Side-chain swaps in a minibinder for ubiquitin-conjugating enzyme E2 C

The target is ubiquitin-conjugating enzyme E2 C: MASQNRDPAAASVAAARKGAEPSGGAARGPVGKRLQQELMTLMMSGDKGISAFPESDNLFKWVGTIHGAAGTVYEDLRYKLSLEFPSGYPYNAPTVKFLTPCYHPNVDTQGNICLDILKDKWSALYDVRTILLSIQSLLGEPNIDSPLNTHAAELWKNPTDAARRAAPGW

The starting binder is: SIKELIEEEKKNMSEKELEIARRNFRDFVEMPGNSFDLIIRRFKKFAGAEDEVYPADTQEEKRDLAFLYLLKAAKKFFESLAQ

In silico complex, binder last:
């Protein structure tokens, strides 16, 4: 019935011609195989404070979780993110956004993240594990020189104000 | 039984690996949109065991079967690292 996306060679070309999964949400072809492998890598690596899983049957859309790193103002905070994988993945970066409100110099009110590996410095060698670790690191080491949220960047210069603003509820 | 199969798979795993697997299983069960049937299907596929059939009618049996296939997938993953 819905077998059209199982050819690996067609998947690399057909992924360019088709964006959405037809039904059932199950991924087909080389991108789906890679995303399944990335899931196992993430799960079995044992990295504390990060996890992610595909949303329902859709391997092209994941929900991730990041706990703030120890020693940062986010230490006891937990954030959910969406990861959407384009048909050109891994040669094109995924779209990654915060679902949990996050007050941070490099995150806007819509959850968009300013991080170079998601844009100009993306590499096909990066994977979901790398992305989640990089965002976790960004939480504790913001780029305050080119912020998406200038108010948060100003407050970051005062550790007491940054800690207060890092709490959920923005 | 499914529980006996789980105990057999545990014999091939370290305590650290088992703790990682238990943590991941809990996290997967708690994710919105996940069900034991989805977990079974996804990890069964990764483990290369799509031809296996074990009946699981109760929620407890489905939970056990989902955990079994998580362990089998983890075993296959660790084997791939050794090569």
């Amino acid at each position: 019935m819905a077998s059209q996306n199982r050819d690996p060679a067609a998947a690399s070309v057909a992924a360019a011609r088709k964006g959405a999964e037809p039904s059932g949400g199950a991924a087909r072809g080389p991108v789906g195989k890679r995303l399944q492998q990335e899931l196992m890598t993430l799960m079995m690596s044992g990295d504390k404070g990060i996890s992610a899983f595909p949303e329902s049957d859709n391997l092209f859309k994941w929900v991730g979780t990041i706990h703030g790193a120890a020693g940062t103002v986010y230490e006891d905070l937990r954030y959910k993110l969406s990861l959407e994988f384009p048909s050109g993945y891994p040669y094109n970066a995924p779209t990654v956004k915060f679902l949990t409100p996050c007050y941070h110099p490099n995150v806007d009110t819509q959850g968009n993240i300013c991080l170079d590996i998601l844009k100009d410095k993306w590499s096909a060698l990066y994977d979901v594990r790398t992305i989640l670790l990089s965002i976790q690191s960004l939480l504790g080491e913001p780029n305050i020189d080119s912020p998406l949220n200038t108010h948060a960047a100003e407050l970051w210069k005062n550790p007491t104000d940054a800690a207060r603003r890092a709490a959920p509820g923005w | 039984s499914i529980k006996e199969l789980i105990e057999e798979e545990k014999k091939n795993m370290s305590e650290k690996e088992l703790e990682i697997a238990r943590r991941n299983f809990r996290d997967f069960v708690e994710m919105p949109g996940n069900s034991f049937d989805l977990i079974i299907r996804r990890f069964k596929k990764f483990a290369g065991a799509e031809d296996e059939v074990y009946p699981a009618d109760t929620q407890e049996e489905k939970r056990d079967l989902a955990f079994l296939y998580l362990l089998k997938a983890a075993k296959k993953f660790f084997e791939s690292l050794a090569q």

All structures and effects on binding here are a prediction model's presumably reasonable guesses, and none has been measured.

What does A21L/F46I do, when the binder's Ala21 in helix 2 has no steady target contact and its Phe46 in helix 3 rests on target Met40? Predicted affinity rises sharply, and this mutant becomes the incumbent, the design on which further swaps are made. Leu21 reaches target Met43 and Met44, while Ile46 meets target Gln36 and Met40. Added nonpolar contact with the methionines probably helps, though neither swap can take sole credit.

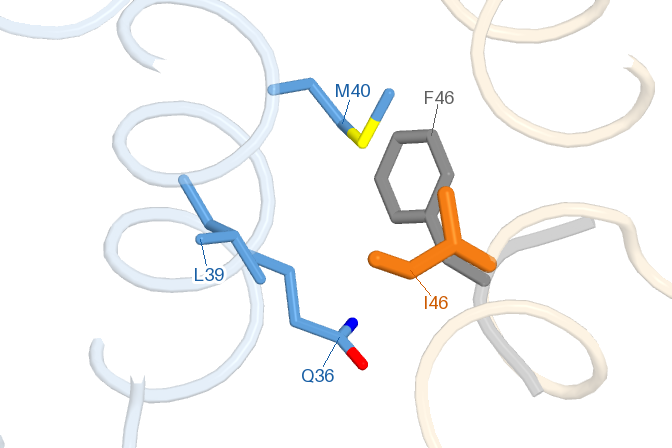
F46I near target Gln36, Leu39 and Met40, with the old binder overlaid on the new pose, the old side chain gray, the new one orange and target residues blue. Here and below, any dashes link polar atoms that lie close in one sampled model; the discussion ignores those that don't recur across predictions.

How does M31F fare, replacing a binder loop methionine that lies against target Ala52, Phe53 and Val63? The mutant is expected to be a weaker binder, so Met31 stays. The new ring sits against target Thr65, Arg78 and Lys80 instead, which suggests that a flexible chain can settle on a nonpolar patch where a rigid ring cannot.

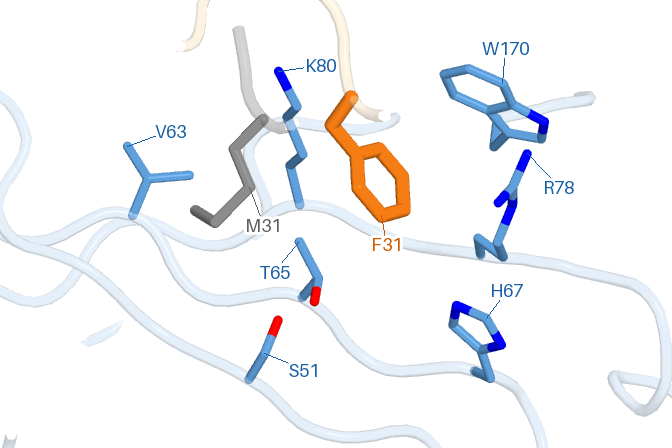
M31F among target residues including Val63, Thr65, Arg78 and Lys80.

Does A82L matter, at a helix 4 alanine with no lasting target contact? Predicted affinity is essentially unchanged, and the incumbent stands. Leucine finds no steady partner either, so its extra nonpolar surface presumably goes unused.

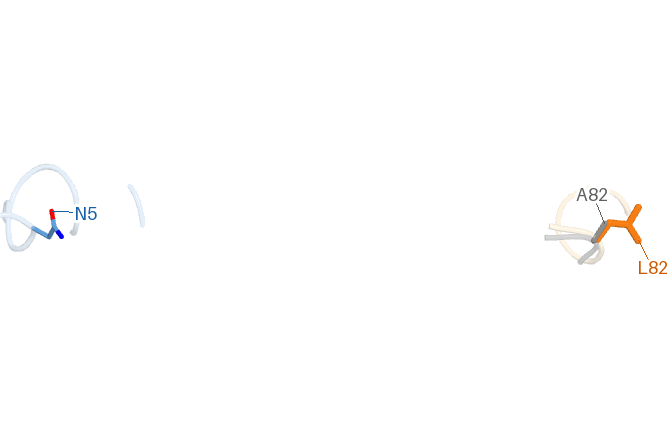
A82L shown with target Asn5.

What about I20L, where the binder's helix 2 isoleucine touches target Met44 and Gly46? The calculation has no real preference, and Ile20 remains. Leu20 only grazes the target from Met43 to Gly46, while binder Phe43 picks up target Leu39. The exact branching at position 20 seems to matter little.

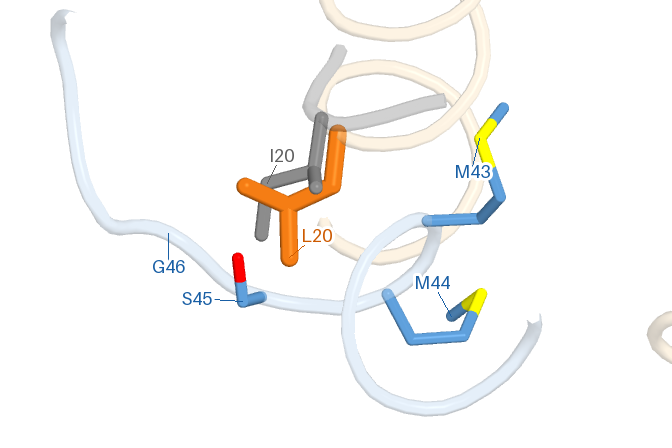
I20L beside target Met43, Met44, Ser45 and Gly46.

What follows from I20T/I46V/A74P? In the incumbent, Ile20 contacts target Met44 and Gly46, Ile46 contacts target Gln36 and Met40, and Ala74 in helix 4 brushes target Met40 and Met44. The mutant is strongly disfavored by the calculation and is dropped. It cannot be placed reliably on the target, so there are no new contacts to read. Proline may disrupt helix 4, and the other swaps remove nonpolar surface, but their shares are unknown.

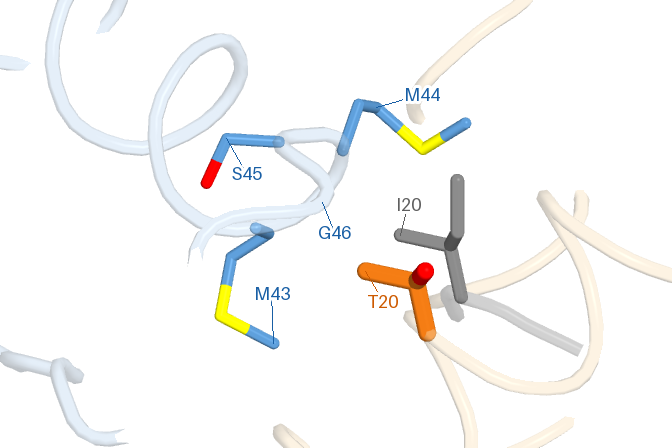
I20T with target Met43, Met44, Ser45 and Gly46.

How does helix 4 respond to L70A/F77I, given that Leu70 leans on target Met43 and Phe77 spans target Met40, Thr41 and Met44? Predicted affinity falls steeply, and the incumbent is kept. Again no dependable bound arrangement emerges. Shrinking both side chains plausibly leaves the target's methionines poorly covered, although either swap could be the main cause.

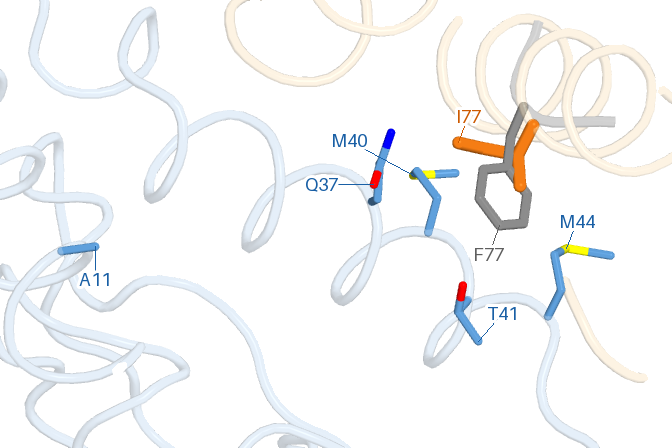
F77I near target Gln37, Met40, Thr41 and Met44.

What happens with I46T/L70W, which alters the binder's Ile46, against target Gln36 and Met40, and its Leu70, against target Met43? This mutant is predicted to bind much more weakly and is set aside. Thr46 keeps only target Met40, Trp70 still touches target Met43, and binder Phe28 loses that methionine. A hydroxyl may be poorly suited to this greasy surface, or the bulky tryptophan may crowd its neighbors.

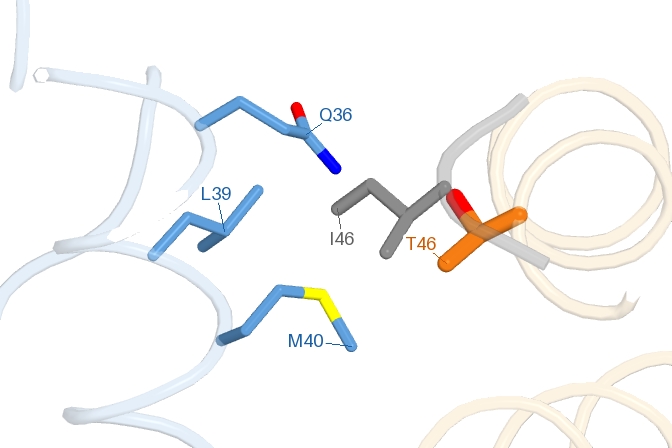
I46T beside target Gln36, Leu39 and Met40.

Does I39F/A74I change things, when the binder's Ile39 in helix 3 rests on target Phe53 and its Ala74 scarcely reaches target Met40 and Met44? The mutant is expected to bind about as well as the incumbent, and neither swap is kept. Phe39 retains target Phe53 and Ile74 engages both methionines, while binder Phe77 loses target Thr41. There appears to be room for larger side chains, without a net benefit.

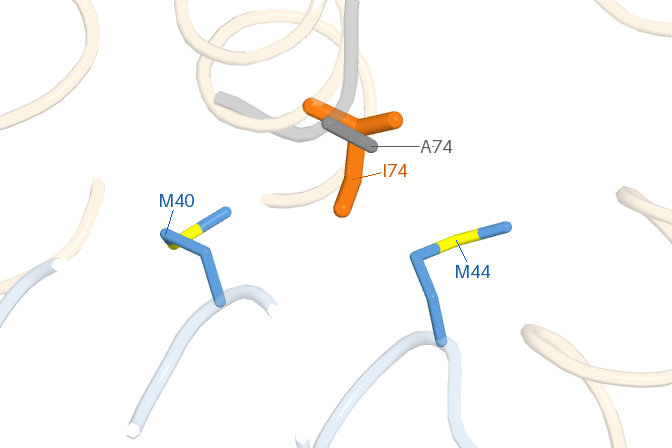
A74I with target Met40 and Met44.

What is the effect of L21I, at the binder leucine that bridges target Met43 and Met44? Predicted affinity falls, so Leu21 is retained. Ile21 reaches only Met44, and binder Asn24 loses its hydrogen bond to the backbone of target Ser45. Since the two side chains are isomers, shape is the likely cause: branching next to the backbone seems to fit less well here.

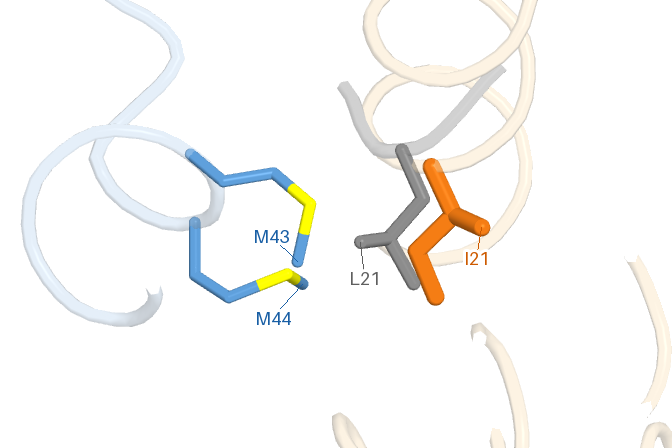
L21I next to target Met43 and Met44.

How does I46Q turn out, putting an amide where the binder's isoleucine meets target Gln36 and Met40? The mutant is expected to be a far weaker binder, and Ile46 stays. Gln46 forms a hydrogen bond to the backbone of target Gln36 but gives up the isoleucine's packing, and binder Leu21 loses target Met43. The polar bond apparently cannot repay the lost hydrophobic contact, a reading that also fits the mutant containing Thr46.

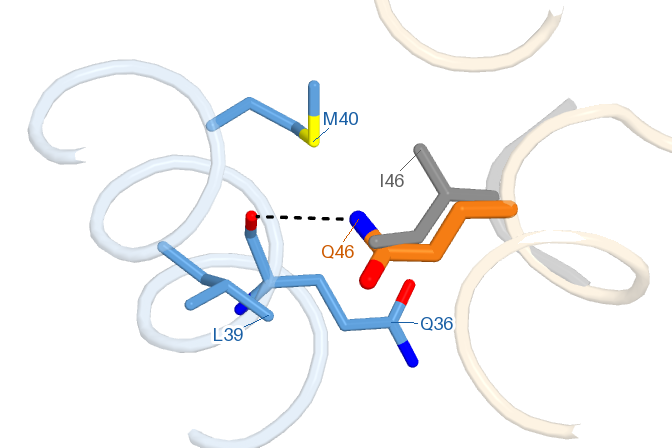
I46Q near target Gln36, Leu39 and Met40.

What comes of N24V/A74L? The binder's Asn24 in helix 2 hydrogen-bonds to the backbone of target Leu42, Met43 and Ser45, while its Ala74 lightly touches target Met40 and Met44. The calculation heavily disfavors the pair, which is discarded. The modelled complex is too uncertain to interpret, but a valine side chain cannot make those hydrogen bonds. Because isoleucine is tolerated at binder position 74 in I39F/A74I, losing Asn24 is the likelier cause, though it is not tested alone.

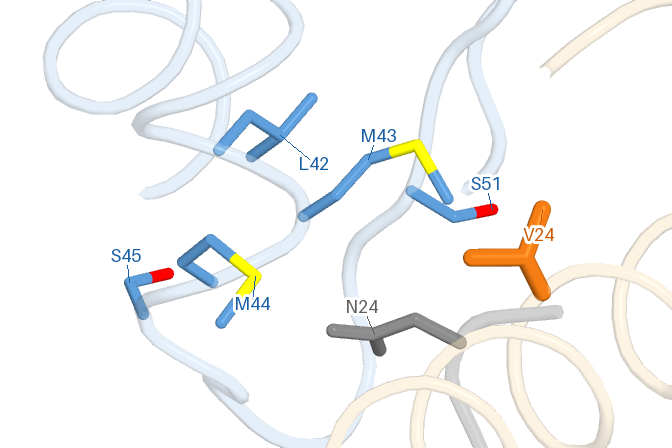
N24V with target Leu42, Met43, Met44, Ser45 and Ser51.

Where does I20L/F28H/F43W lead? The binder's Ile20 touches target Met44 and Gly46, its Phe28 in helix 2 covers target Met43 and Ser51 through Phe53, and its Phe43 in helix 3 meets target Met40, Met43 and Phe53. A large fall in predicted affinity leaves the incumbent in place. Leu20 makes only glancing contact, His28 keeps target Met43 and Phe53 and hydrogen-bonds to the backbone of target Ala52, and Trp43 adds target Leu39. As I20L alone is neutral, suspicion falls on burying a polar histidine or accommodating the larger tryptophan.

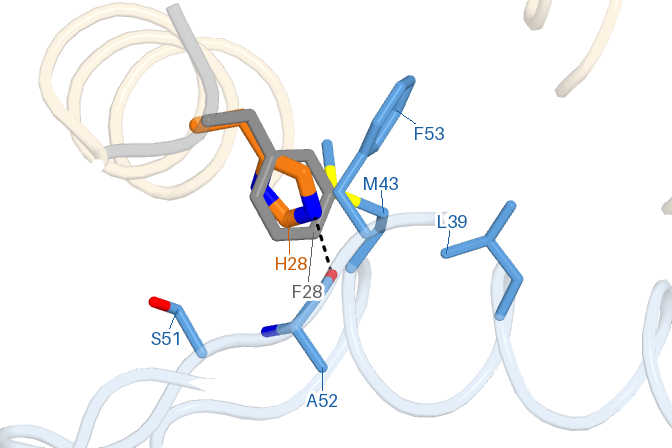
F28H among target Leu39, Met43, Ser51, Ala52 and Phe53.

What does N34I do to a binder loop whose asparagine just skims target Phe53 and Pro54? The mutant is predicted to bind more tightly and becomes the incumbent. Ile34 settles against target Phe53 and Val63, and binder Leu38 gains target Glu55. A hydrocarbon side chain probably suits this nonpolar face of the target's strands better than an amide does.

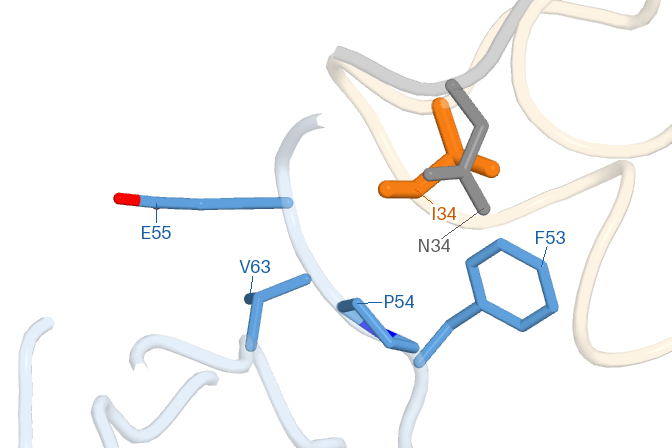
N34I beside target Phe53, Pro54, Glu55 and Val63.

How does R23E/R42E/F43Y compare? The binder's Arg23 in helix 2 hydrogen-bonds to the backbone of target Gly46 and lies against the target's similarly charged Lys48. Its Arg42 in helix 3 hydrogen-bonds to target Gln36 and the Asp57 backbone while lying along target Leu39, Phe53 and Leu59, and its Phe43 touches target Met40, Met43 and Phe53. Much weaker binding is predicted, so all three stay as they are. Glu23 forms a salt bridge with target Lys48, but Glu42 keeps only the bond to target Gln36, and Tyr43 contacts just target Leu39 and Met40. The lost packing likely outweighs the new charge pair.

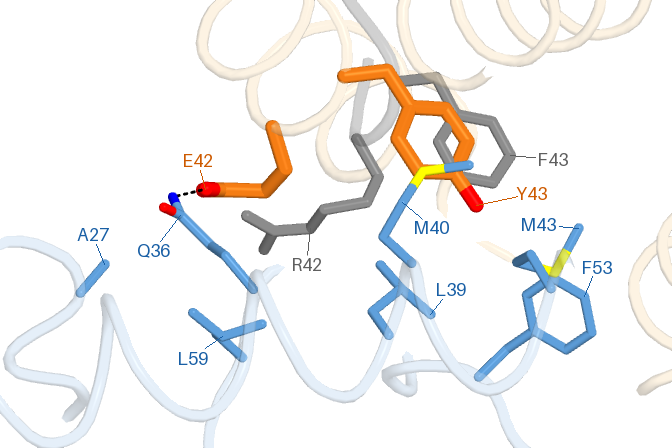
R42E/F43Y with target residues including Gln36, Leu39, Met40, Met43, Phe53 and Leu59.

What about F28Y/P32A/L38H, when the binder's Phe28 rests on target Met43 and Phe53, its loop Pro32 brushes target Lys80, and its helix 3 Leu38 meets target Phe53, Glu55 and Ser56? The mutant is disfavored by the calculation and is not carried forward. Tyr28 adds target Ser51 and Ala52, while Ala32 and His38 keep the old partners. The contacts do not explain the result, though placing polar groups against target Phe53 may carry a cost.

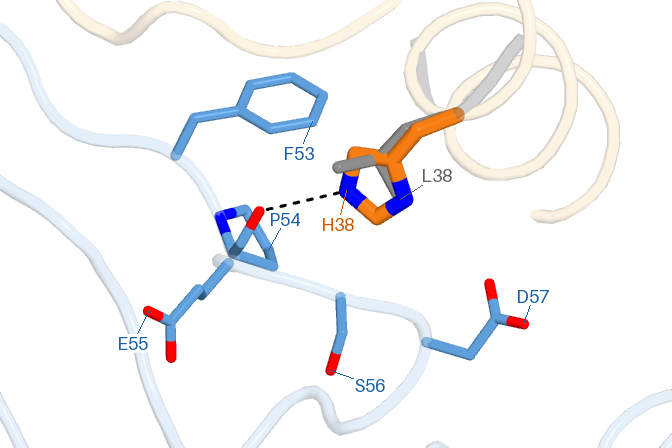
L38H along target Phe53 to Asp57, with the old binder overlaid on the new pose.

What results from F28V/P32D/F78K, with the binder's Phe28 on target Met43 and Phe53, its Pro32 grazing target Lys80, and its helix 4 Phe78 on target Met44? Predicted affinity rises, and the mutant takes over as incumbent. Val28 and Lys78 keep the same partners, and Asp32 still only grazes target Lys80, with no salt bridge. Binder Ile20, Phe43 and Phe77 gain target Ser45, Leu39 and Gln37 respectively, while binder Leu21 loses target Met44. The binder may seat itself a little differently, but no single swap can be credited.

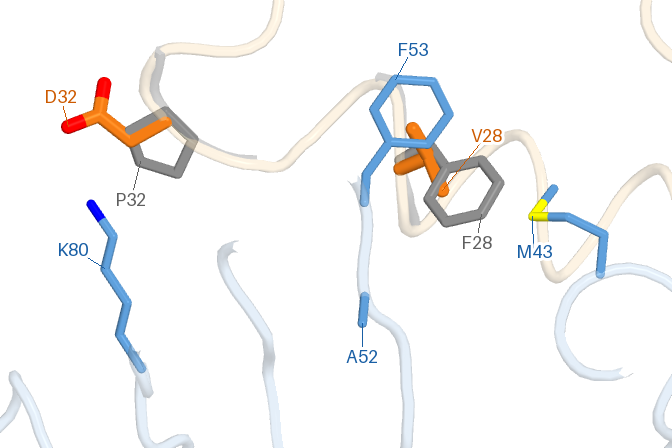
F28V/P32D near target Met43, Ala52, Phe53 and Lys80, with the old binder overlaid on the new pose.

The best design overall carries A21L/F28V/P32D/N34I/F46I/F78K and is predicted to bind far more tightly than the start: SIKELIEEEKKNMSEKELEILRRNFRDVVEMDGISFDLIIRRFKKIAGAEDEVYPADTQEEKRDLAFLYLLKAAKKFKESLAQ

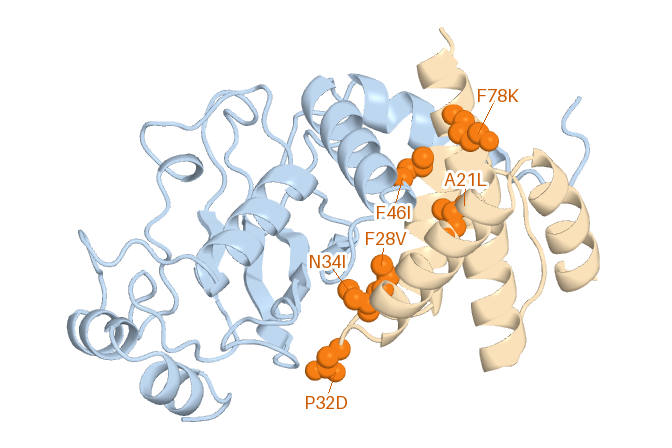
The final complex, with the target pale blue, the binder pale orange and side chains that differ from the start as orange spheres.

The predictions favor a binder that covers two nonpolar areas of the target: the helix bearing Met40, Met43 and Met44, and the strand surface around Phe53 and Val63. On the helix, the favored binder places Ile46, Leu70 and Phe77, with leucine preferred to isoleucine at position 21, although that residue's contacts fade in the final complex. On the strands it places a flexible Met31 and a hydrophobic Ile34, while its Phe43 and a nonpolar residue at 28, where valine suffices, span both areas. The binder's Asn24 and Arg42 appear worth keeping for their hydrogen bonds to the target backbone.

The calculation disfavors glutamine at binder position 46 and phenylalanine at 31. With less certainty, because the swaps come in groups, it argues against polar rings at 28, 38 and 43, proline in helix 4, and shrinking 70 and 77 together. Extra bulk at 39 and 74, or at 82, brings no predicted gain, and a new hydrogen bond or salt bridge is unlikely to pay if it costs nonpolar packing.